# Mutations in a minibinder against a marine sediment acetyltransferase

The target is an acetyltransferase from a marine sediment metagenome.

Target sequence: MRFKKWKRPKFKKVTGDLYKTKYNWFVTCPENLELGKNTDIGIFTYINARYGVKIGENVQIGSHCSIFSHNTINDIANKVEINRDAKIGSHSILLPGIIIDTRELIKAFSVVYVKDGKRTIKSGSVVY

Starting binder: SEARRVLDETWSTLKREGEFSPKARRLALRALREARKLYAEYRAAGKANDDDFEDLLGIIEDMLEDGRAGEFEDSTGAMYYVRQARAALRSAAQ

Co-folded model of the target and the binder:
């Protein structure tokens, strides 16, 4: 049905290279964001796509997530990839260089980062 | 494919010029024509994924509509559409 088909969000400039959607999630450098069909991104999630973020089809991202292709504190920059059908629990943080696998579930309140060349996940809650 | 080449040229033009210029609009129109030709080829060969091609065409059409409506303050919004179109083309052509 034409009027019920998922449609990619439009971005309205907030300031500088920061943009927002009508669903109140935010992207820095949206030109570097690849967003798959039927994605669902929660309110107040921030995506820093300055160095690239790819989000696959049917990905669900909760509210209040942070997805960083650039860590401005230590200046680490690297693409983030979230593969199709993955689910990211609310209040989670993905740091530069992270790959989330197809259909992977990241629990709410997780921090996902690279330590010594390996992906590490630290979670503060249990997700049912 | 010619559609991919034209989308790449559209990206480069947008990035260089910093706006949705008349040249970028002409390239986006050409990209739409080439994407329609590719869709027809895939349908004729019996291998078209209609959902993927309709997504591709819709993205380019949306970019052109937003450009006509004066929605782009710079090239960033149009470049976002081009990135989505390139991704949709990749999926459609698999």
């Amino acid at each position: 049905m034409r009027f019920k088909k998922w449609k990619r969000p439009k971005f309205k400039k907030v300031t500088g290279d920061l943009y927002k959607t009508k669903y109140n999630w935010f992207v820095t450098c949206p030109e570097n964001l690849e967003l798959g069909k039927n994605t669902d991104i929660g309110i107040f999630t921030y995506i820093n796509a300055r160095y690239g973020v790819k989000i696959g089809e049917n990905v669900q991202i909760g509210s209040h997530c942070s997805i960083f292709s650039h860590n401005t504190i230590n200046d680490i920059a690297n693409k983030v990839e979230i593969n199709r059908d993955a689910k990211i629990g609310s209040h989670s943080i993905l740091l530069p260089g992270i790959i989330i696998d197809t259909r992977e579930l990241i629990k709410a309140f997780s921090v996902v980062y690279v330590k010594d060349g390996k992906r590490t996940i630290k979670s503060g809650s249990v997700v049912y | 494919s010619e559609a991919r080449r034209v989308l790449d040229e559209t990206w480069s033009t947008l990035k260089r010029e910093g706006e949705f210029s008349p040249k970028a609009r002409r390239l986006a129109l050409r990209a739409l024509r080439e994407a329609r030709k590719l869709y027809a080829e895939y349908r004729a060969a019996g291998k078209a994924n209609d959902d993927d091609f309709e997504d591709l065409l819709g993205i380019i059409e949306d970019m052109l509509e937003d450009g006509r409506a004066g929605e782009f303050e710079d090239s960033t919004g149009a470049m976002y559409y081009v990135r989505q179109a390139r991704a949709a083309l990749r999926s459609a052509a698999q």

All structures and binding outcomes here come from computation, not measurement.

## 1. D55S and D66F

With D55S and D66F, predicted binding weakens. Both binder aspartates sit on helix 3, forming salt bridges with the target's R8 and K10, respectively. Neither serine nor phenylalanine can replace that charge, which probably explains the decline, although binder E71 picks up a bridge to K10. The starting binder stays.

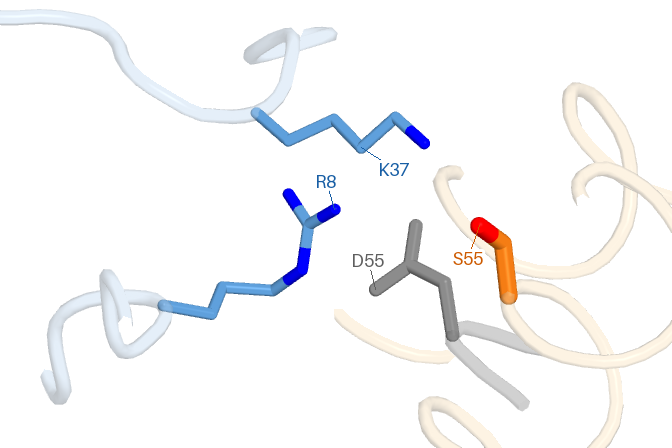
D55S beside target R8 and K37, with the old side chain gray, the new one orange and target residues blue. Here and below, any dashes link polar atoms that lie close in one sampled model; the text goes by what most predictions agree on, which may be fewer bonds.

## 2. Q84N and A93T

Q84N and A93T together are predicted to improve on the starting binder, and both carry forward. On helix 4, the shorter N84 keeps glutamine's contact with target R8 and its hydrogen bonds to the backbone of target L33 and L35. Position 93 stays clear of the target, and binder D66 loses its salt bridge, so the contacts leave the gain unexplained.

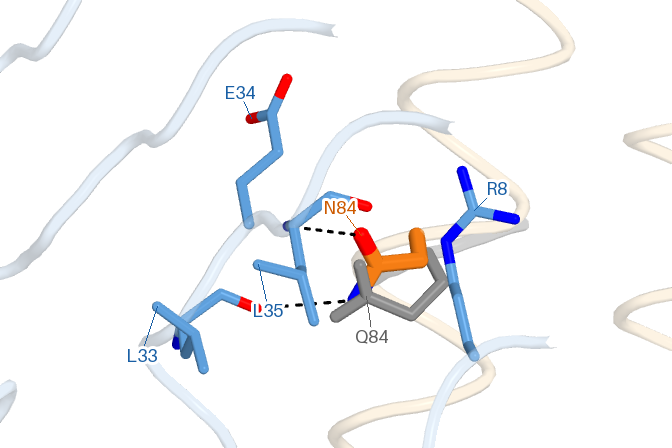
Q84N with target R8, L33, E34 and L35.

## 3. I59N and E71D

Introducing I59N and E71D is a large setback for modelled binding. On helix 3, I59 rests against target R8; asparagine adds a hydrogen bond but offers less nonpolar surface. Loop residue D71 gains a salt bridge to target K10, while the binder's bridges from D52 to target K37 and D62 to target K7 disappear. The losses apparently outweigh the new polar contacts.

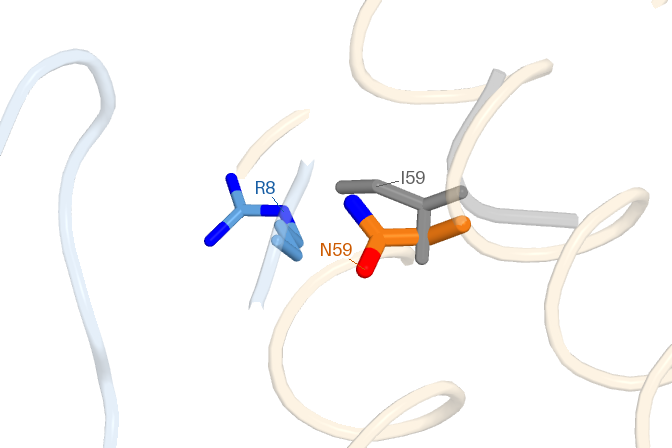
I59N next to target R8.

## 4. E71Q and A87K

The E71Q and A87K variant shows reduced binding in the prediction. Q71 gives up a marginal contact with target K10. On helix 4, K87 lies against target E34 as alanine does, but forms no salt bridge despite their opposite charges. The contacts offer no clear cause for the decline.

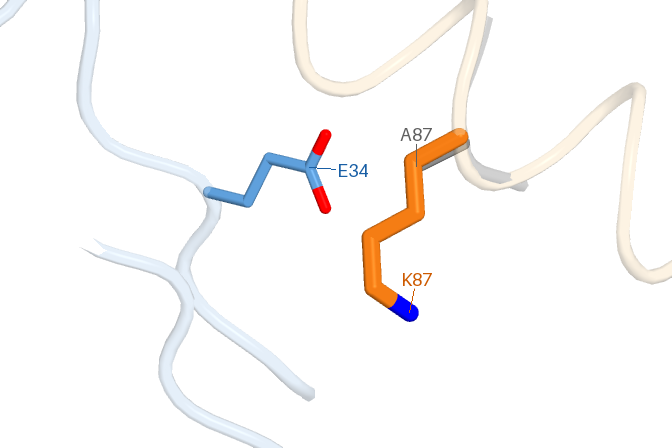
A87K next to target E34.

## 5. E54W and D74I

With E54W and D74I, expected binding falls sharply, and the binder cannot be placed reliably. E54 on helix 3 only grazes target K5, but loop residue D74 forms a salt bridge with target K13 and a hydrogen bond with target Y19. Isoleucine can make neither, making it the likelier cause.

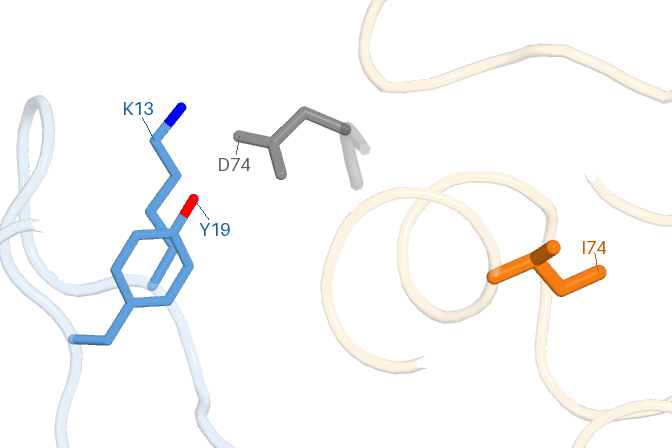
D74I overlaid on the earlier design's pose, with target K13 and Y19.

## 6. E54K, D55F and A87L

E54K, D55F and A87L are predicted to leave the binder far inferior to the best design so far. F55 lies against target W6 and K37 but forfeits the salt bridge to R8, and the binder's new lysine makes no lasting contact. L87 still meets target E34, while neighbouring binder R90 loses its bridge to that glutamate. Added hydrophobic bulk seems a poor exchange for these charge pairs.

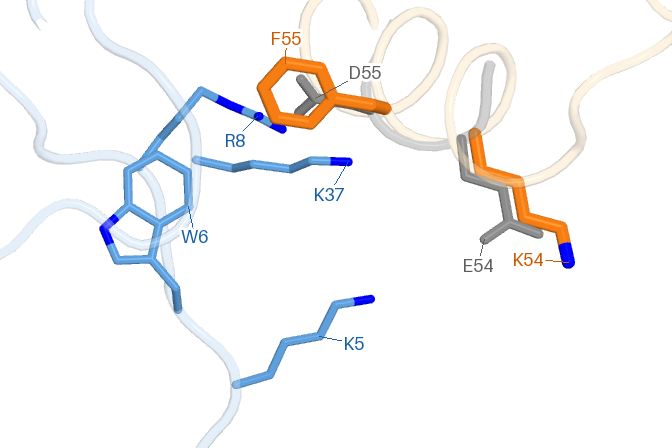
D55F and E54K with target K5, W6, R8 and K37.

## 7. D62N, E71D and D74N

Combining D62N, E71D and D74N sets predicted binding back severely, leaving no dependable placement. The asparagines keep roughly aspartate's shape but remove the charges that pair with target K7 and K13. That suggests charge matters here, though the accompanying shortening of binder E71 may contribute.

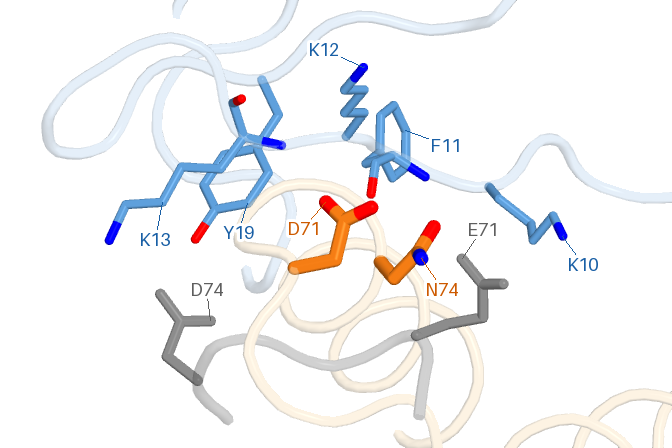
D74N and E71D overlaid on the earlier design's pose, with target K10, F11, K12, K13 and Y19.

## 8. D66S, D74T and R83F

The D66S, D74T and R83F variant shows greatly reduced computed binding, and its position is uncertain. On helix 4, R83 hydrogen-bonds to target N32 and the backbone of E31, which a phenylalanine side chain cannot do. T74 also lacks the charge for target K13. Either loss plausibly matters more than binder D66's faint contact with target K10.

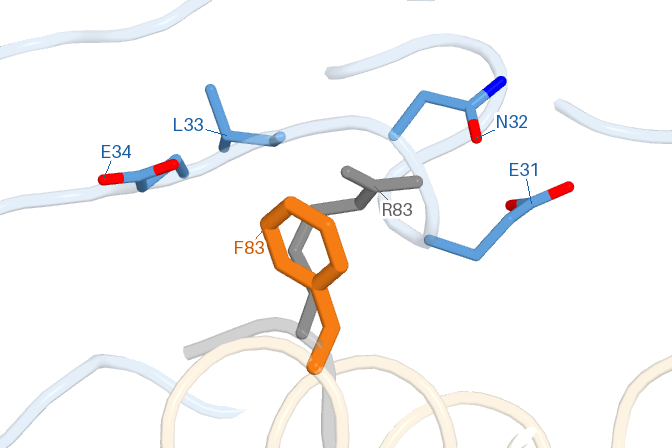
R83F overlaid on the earlier design's pose, with target E31, N32, L33 and E34.

## 9. R68M and Y80E

With R68M and Y80E, predicted binding drops steeply and no trustworthy complex emerges. Binder R68 has no stable target contact, whereas Y80 on helix 4 nestles against target R8, F11 and P30. Replacing its ring with a carboxylate probably suits this largely nonpolar patch poorly.

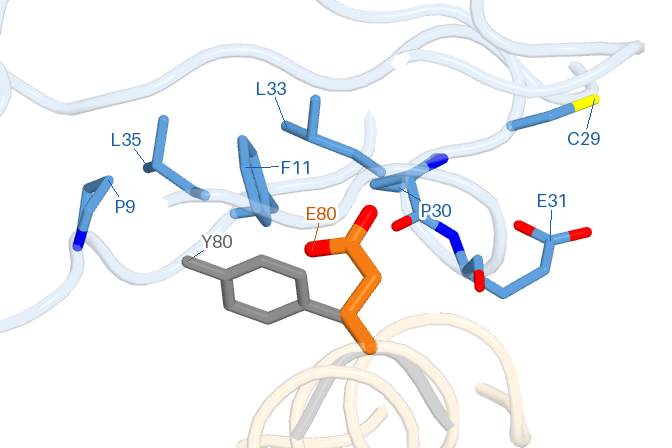
Y80E overlaid on the earlier design's pose, with target P9, F11, C29, P30, E31, L33 and L35.

## 10. D55G and R90E

D55G and R90E yield a binder expected to be much poorer than the best design so far, with an unresolved placement. Glycine removes the salt bridge to target R8 and may loosen helix 3. On helix 4, R90E turns attraction to target E34 into likely repulsion.

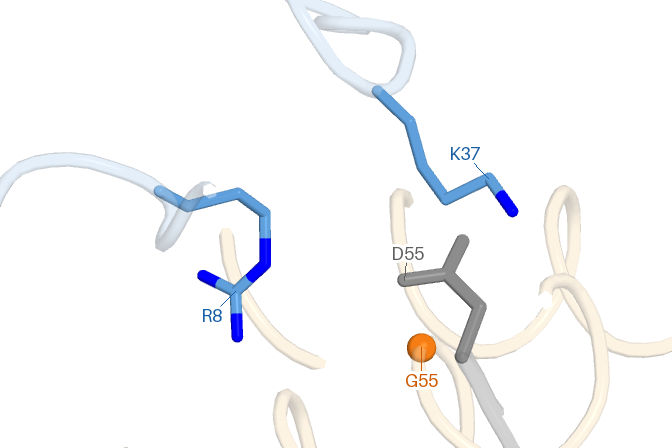
D55G with target R8 and K37.

## 11. R30K and R68E

Introducing R30K and R68E improves modelled binding, and both carry forward. Neither position, on helices 2 and 3 respectively, contacts the target steadily, but binder D66 regains its salt bridge to target K10. A more negative binder may suit this lysine-rich surface, though that is an inference and neither mutation is tested alone.

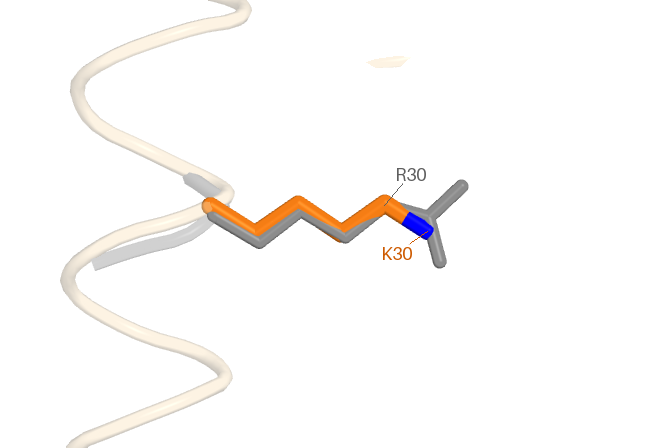
R30K, with no target residue near enough to be drawn.

## 12. Y39K and M79R

The Y39K and M79R variant shows weaker predicted binding. On helix 4, R79 turns methionine's glancing contact with target E31 into a salt bridge, which looks favorable. Position 39 on helix 2 stays away from the target. The contacts do not explain the result; losing the tyrosine may disturb the binder's own fold.

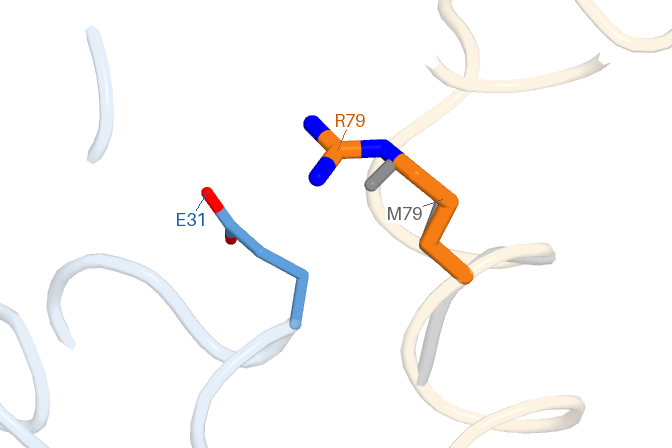
M79R next to target E31.

## 13. Y80W, R83G and R90D

With Y80W, R83G and R90D, computed binding declines heavily. W80 spreads across more of the target and hydrogen-bonds to the backbone of P30 and L33. However, G83 abandons arginine's hydrogen bonds, and D90 loses the bridge to target E34. Those losses could mask any benefit from the larger ring.

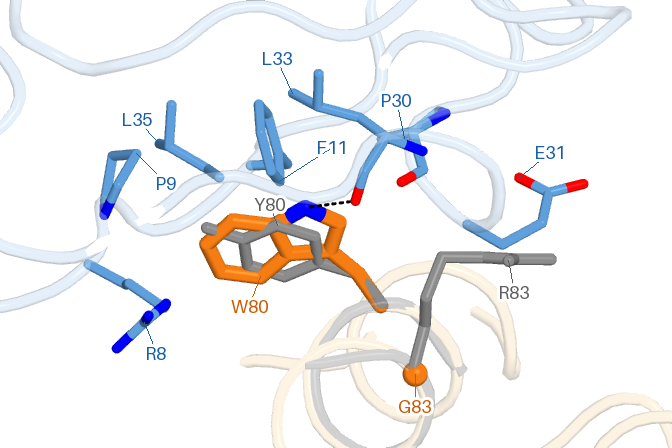
Y80W and R83G with target R8, P9, F11, P30, E31, L33 and L35.

## 14. W11K, E73D and R83L

W11K, E73D and R83L are predicted to fall far below the best design so far, with no reliable binding arrangement. W11 on helix 1 leans on target E31, while loop residue E73 only brushes target K13. Leucine, like phenylalanine and glycine, cannot supply R83's side-chain hydrogen bonds, a plausible common cause.

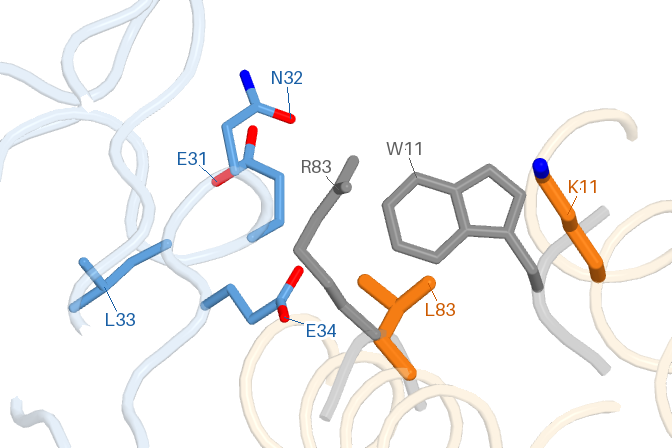
R83L and W11K overlaid on the earlier design's pose, with target E31, N32, L33 and E34.

## 15. D51P and Y80P

Introducing D51P and Y80P is a major setback for expected binding, and the placement becomes uncertain. Binder D51 hardly reaches target K37, but P80 removes the ring covering target F11 and P30. Proline also lacks the backbone NH that helices rely on, so it may distort helix 4.

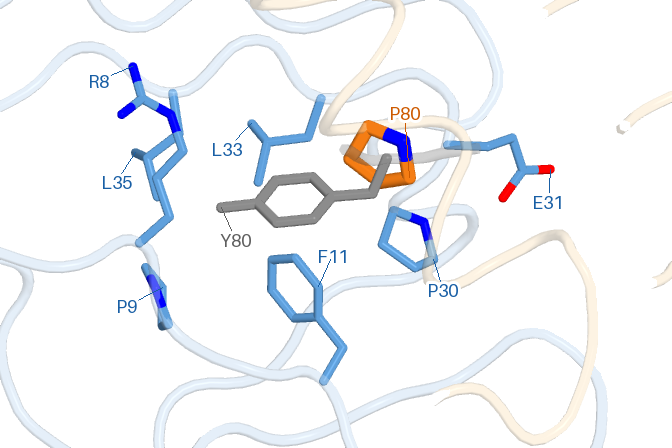
Y80P with target R8, P9, F11, P30, E31, L33 and L35.

## 16. F53W, G77L and M79R

The F53W, G77L and M79R variant shows improved predicted binding, and all three carry forward. On helix 4, L77 reaches target F11, Y19 and P30, where glycine makes no steady contact. R79 lies against target E31, while W53 on helix 3 stays off the interface. Binder E73 takes over target K13 from D74, which also releases target Y19, and binder W11 leaves target E31. Leucine's nonpolar contacts are the likeliest benefit, though no variant isolates them.

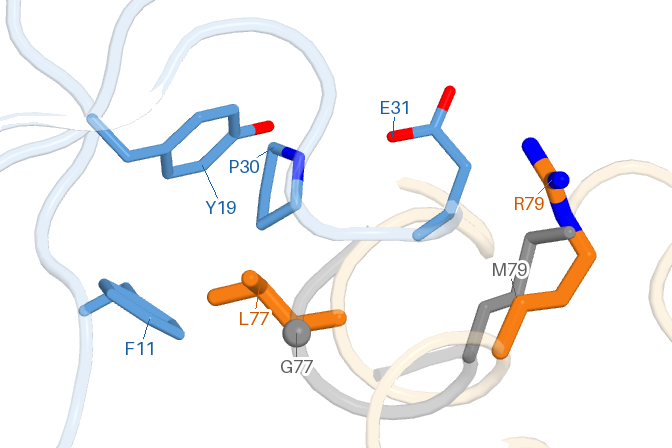
G77L and M79R with target F11, Y19, P30 and E31.

## 17. L77Q and R83A

With L77Q and R83A, modelled binding weakens. Q77 hydrogen-bonds to the backbone of target F11 but loses leucine's contacts with Y19 and P30. A83 gives up the hydrogen bonds to target E31 and N32. New polar contacts from binder D74, T76 and R79 apparently do not compensate.

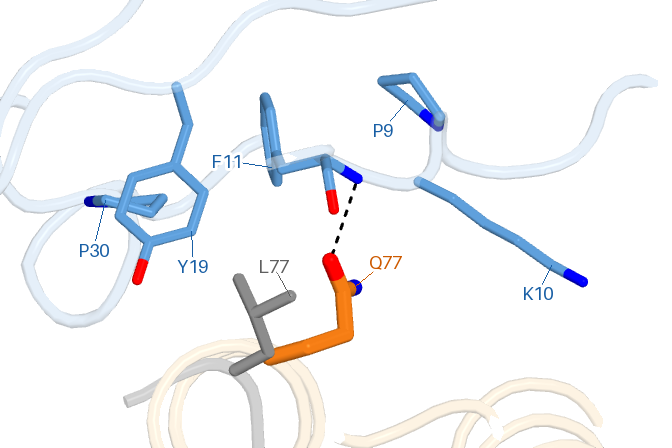
L77Q with target P9, K10, F11, Y19 and P30.

## 18. D52P, L77W and Y81W

D52P, L77W and Y81W are predicted to make the binder much worse than the best design so far. P52 on helix 3 drops the salt bridge to target K37. W77 meets target K10 and F11 but leaves Y19 and P30, suggesting a poorer fit than leucine. On helix 4, W81 trades tyrosine's hydrogen bond to target K10 for contact with R8.

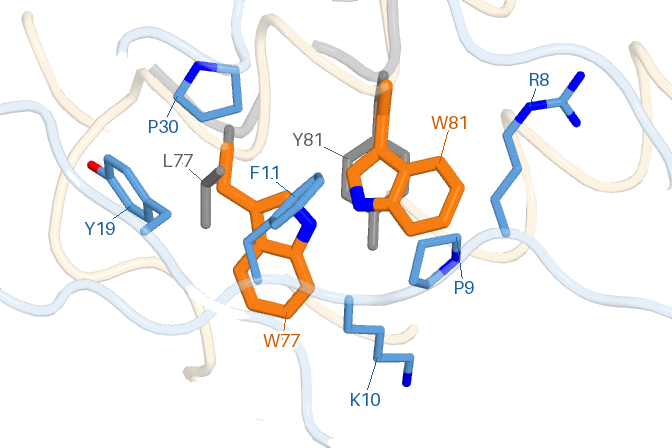
L77W and Y81W with target R8, P9, K10, F11, Y19 and P30.

## 19. D55W, D62Y and R79H

Combining D55W, D62Y and R79H greatly harms predicted binding and leaves the placement in doubt. The aromatics remove two acids from helix 3, including the partner of target R8, and histidine shortens the side chain facing target E31. Losing D55's salt bridge is again a plausible cause.

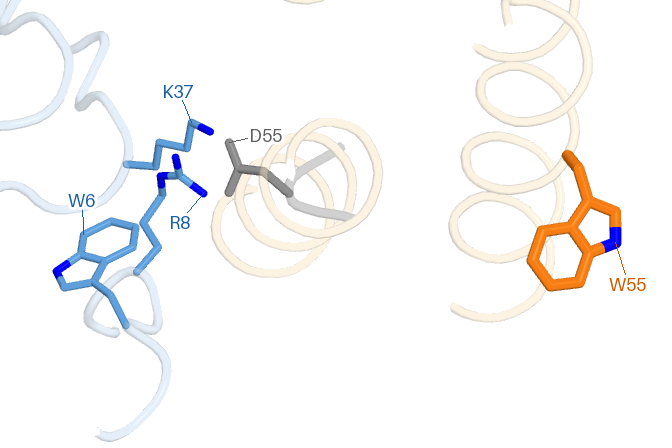
D55W overlaid on the earlier design's pose, with target W6, R8 and K37.

## The best design and what the predictions favor

The best design is variant 16, carrying R30K, F53W, R68E, G77L, M79R, Q84N and A93T. It is predicted to bind far better than the starting binder, with a confidently modelled interface.

Final binder: SEARRVLDETWSTLKREGEFSPKARRLALKALREARKLYAEYRAAGKANDDDWEDLLGIIEDMLEDGEAGEFEDSTLARYYVRNARAALRSATQ

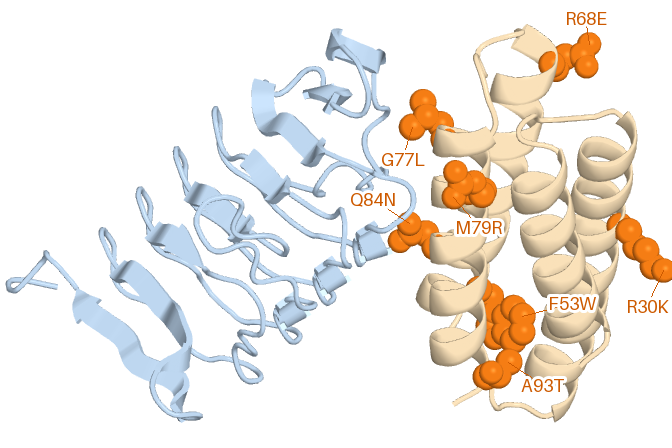
The whole final complex, with the target pale blue, the binder pale orange and side chains that differ from the start as orange spheres.

The predictions favor a nonpolar center on helix 4: T76, a medium-sized hydrophobe at 77 and an aromatic at 80, together covering target F11, Y19 and P30. Around it, binder R83 and N84 hydrogen-bond to the target's E31 to L35 stretch, Y81 hydrogen-bonds to target K10, and R90 pairs with target E34 beside a small A87.

They also favor acids facing the target's basic residues. Binder D52, E54, D55, D66 and E73 pair with target K37, K5, R8, K10 and K13, respectively, while binder I59 supports R8.

Every variant replacing binder D55, D74, Y80, R83 or R90 is predicted to bind less well, although each carries other mutations and D74's contacts are absent from the final model. The predictions argue against trading interface acids for hydrophobic bulk, placing acids opposite target E34 or putting proline in the contacting helices. They also give little reason to pursue a new salt bridge or hydrogen bond at the expense of existing contacts.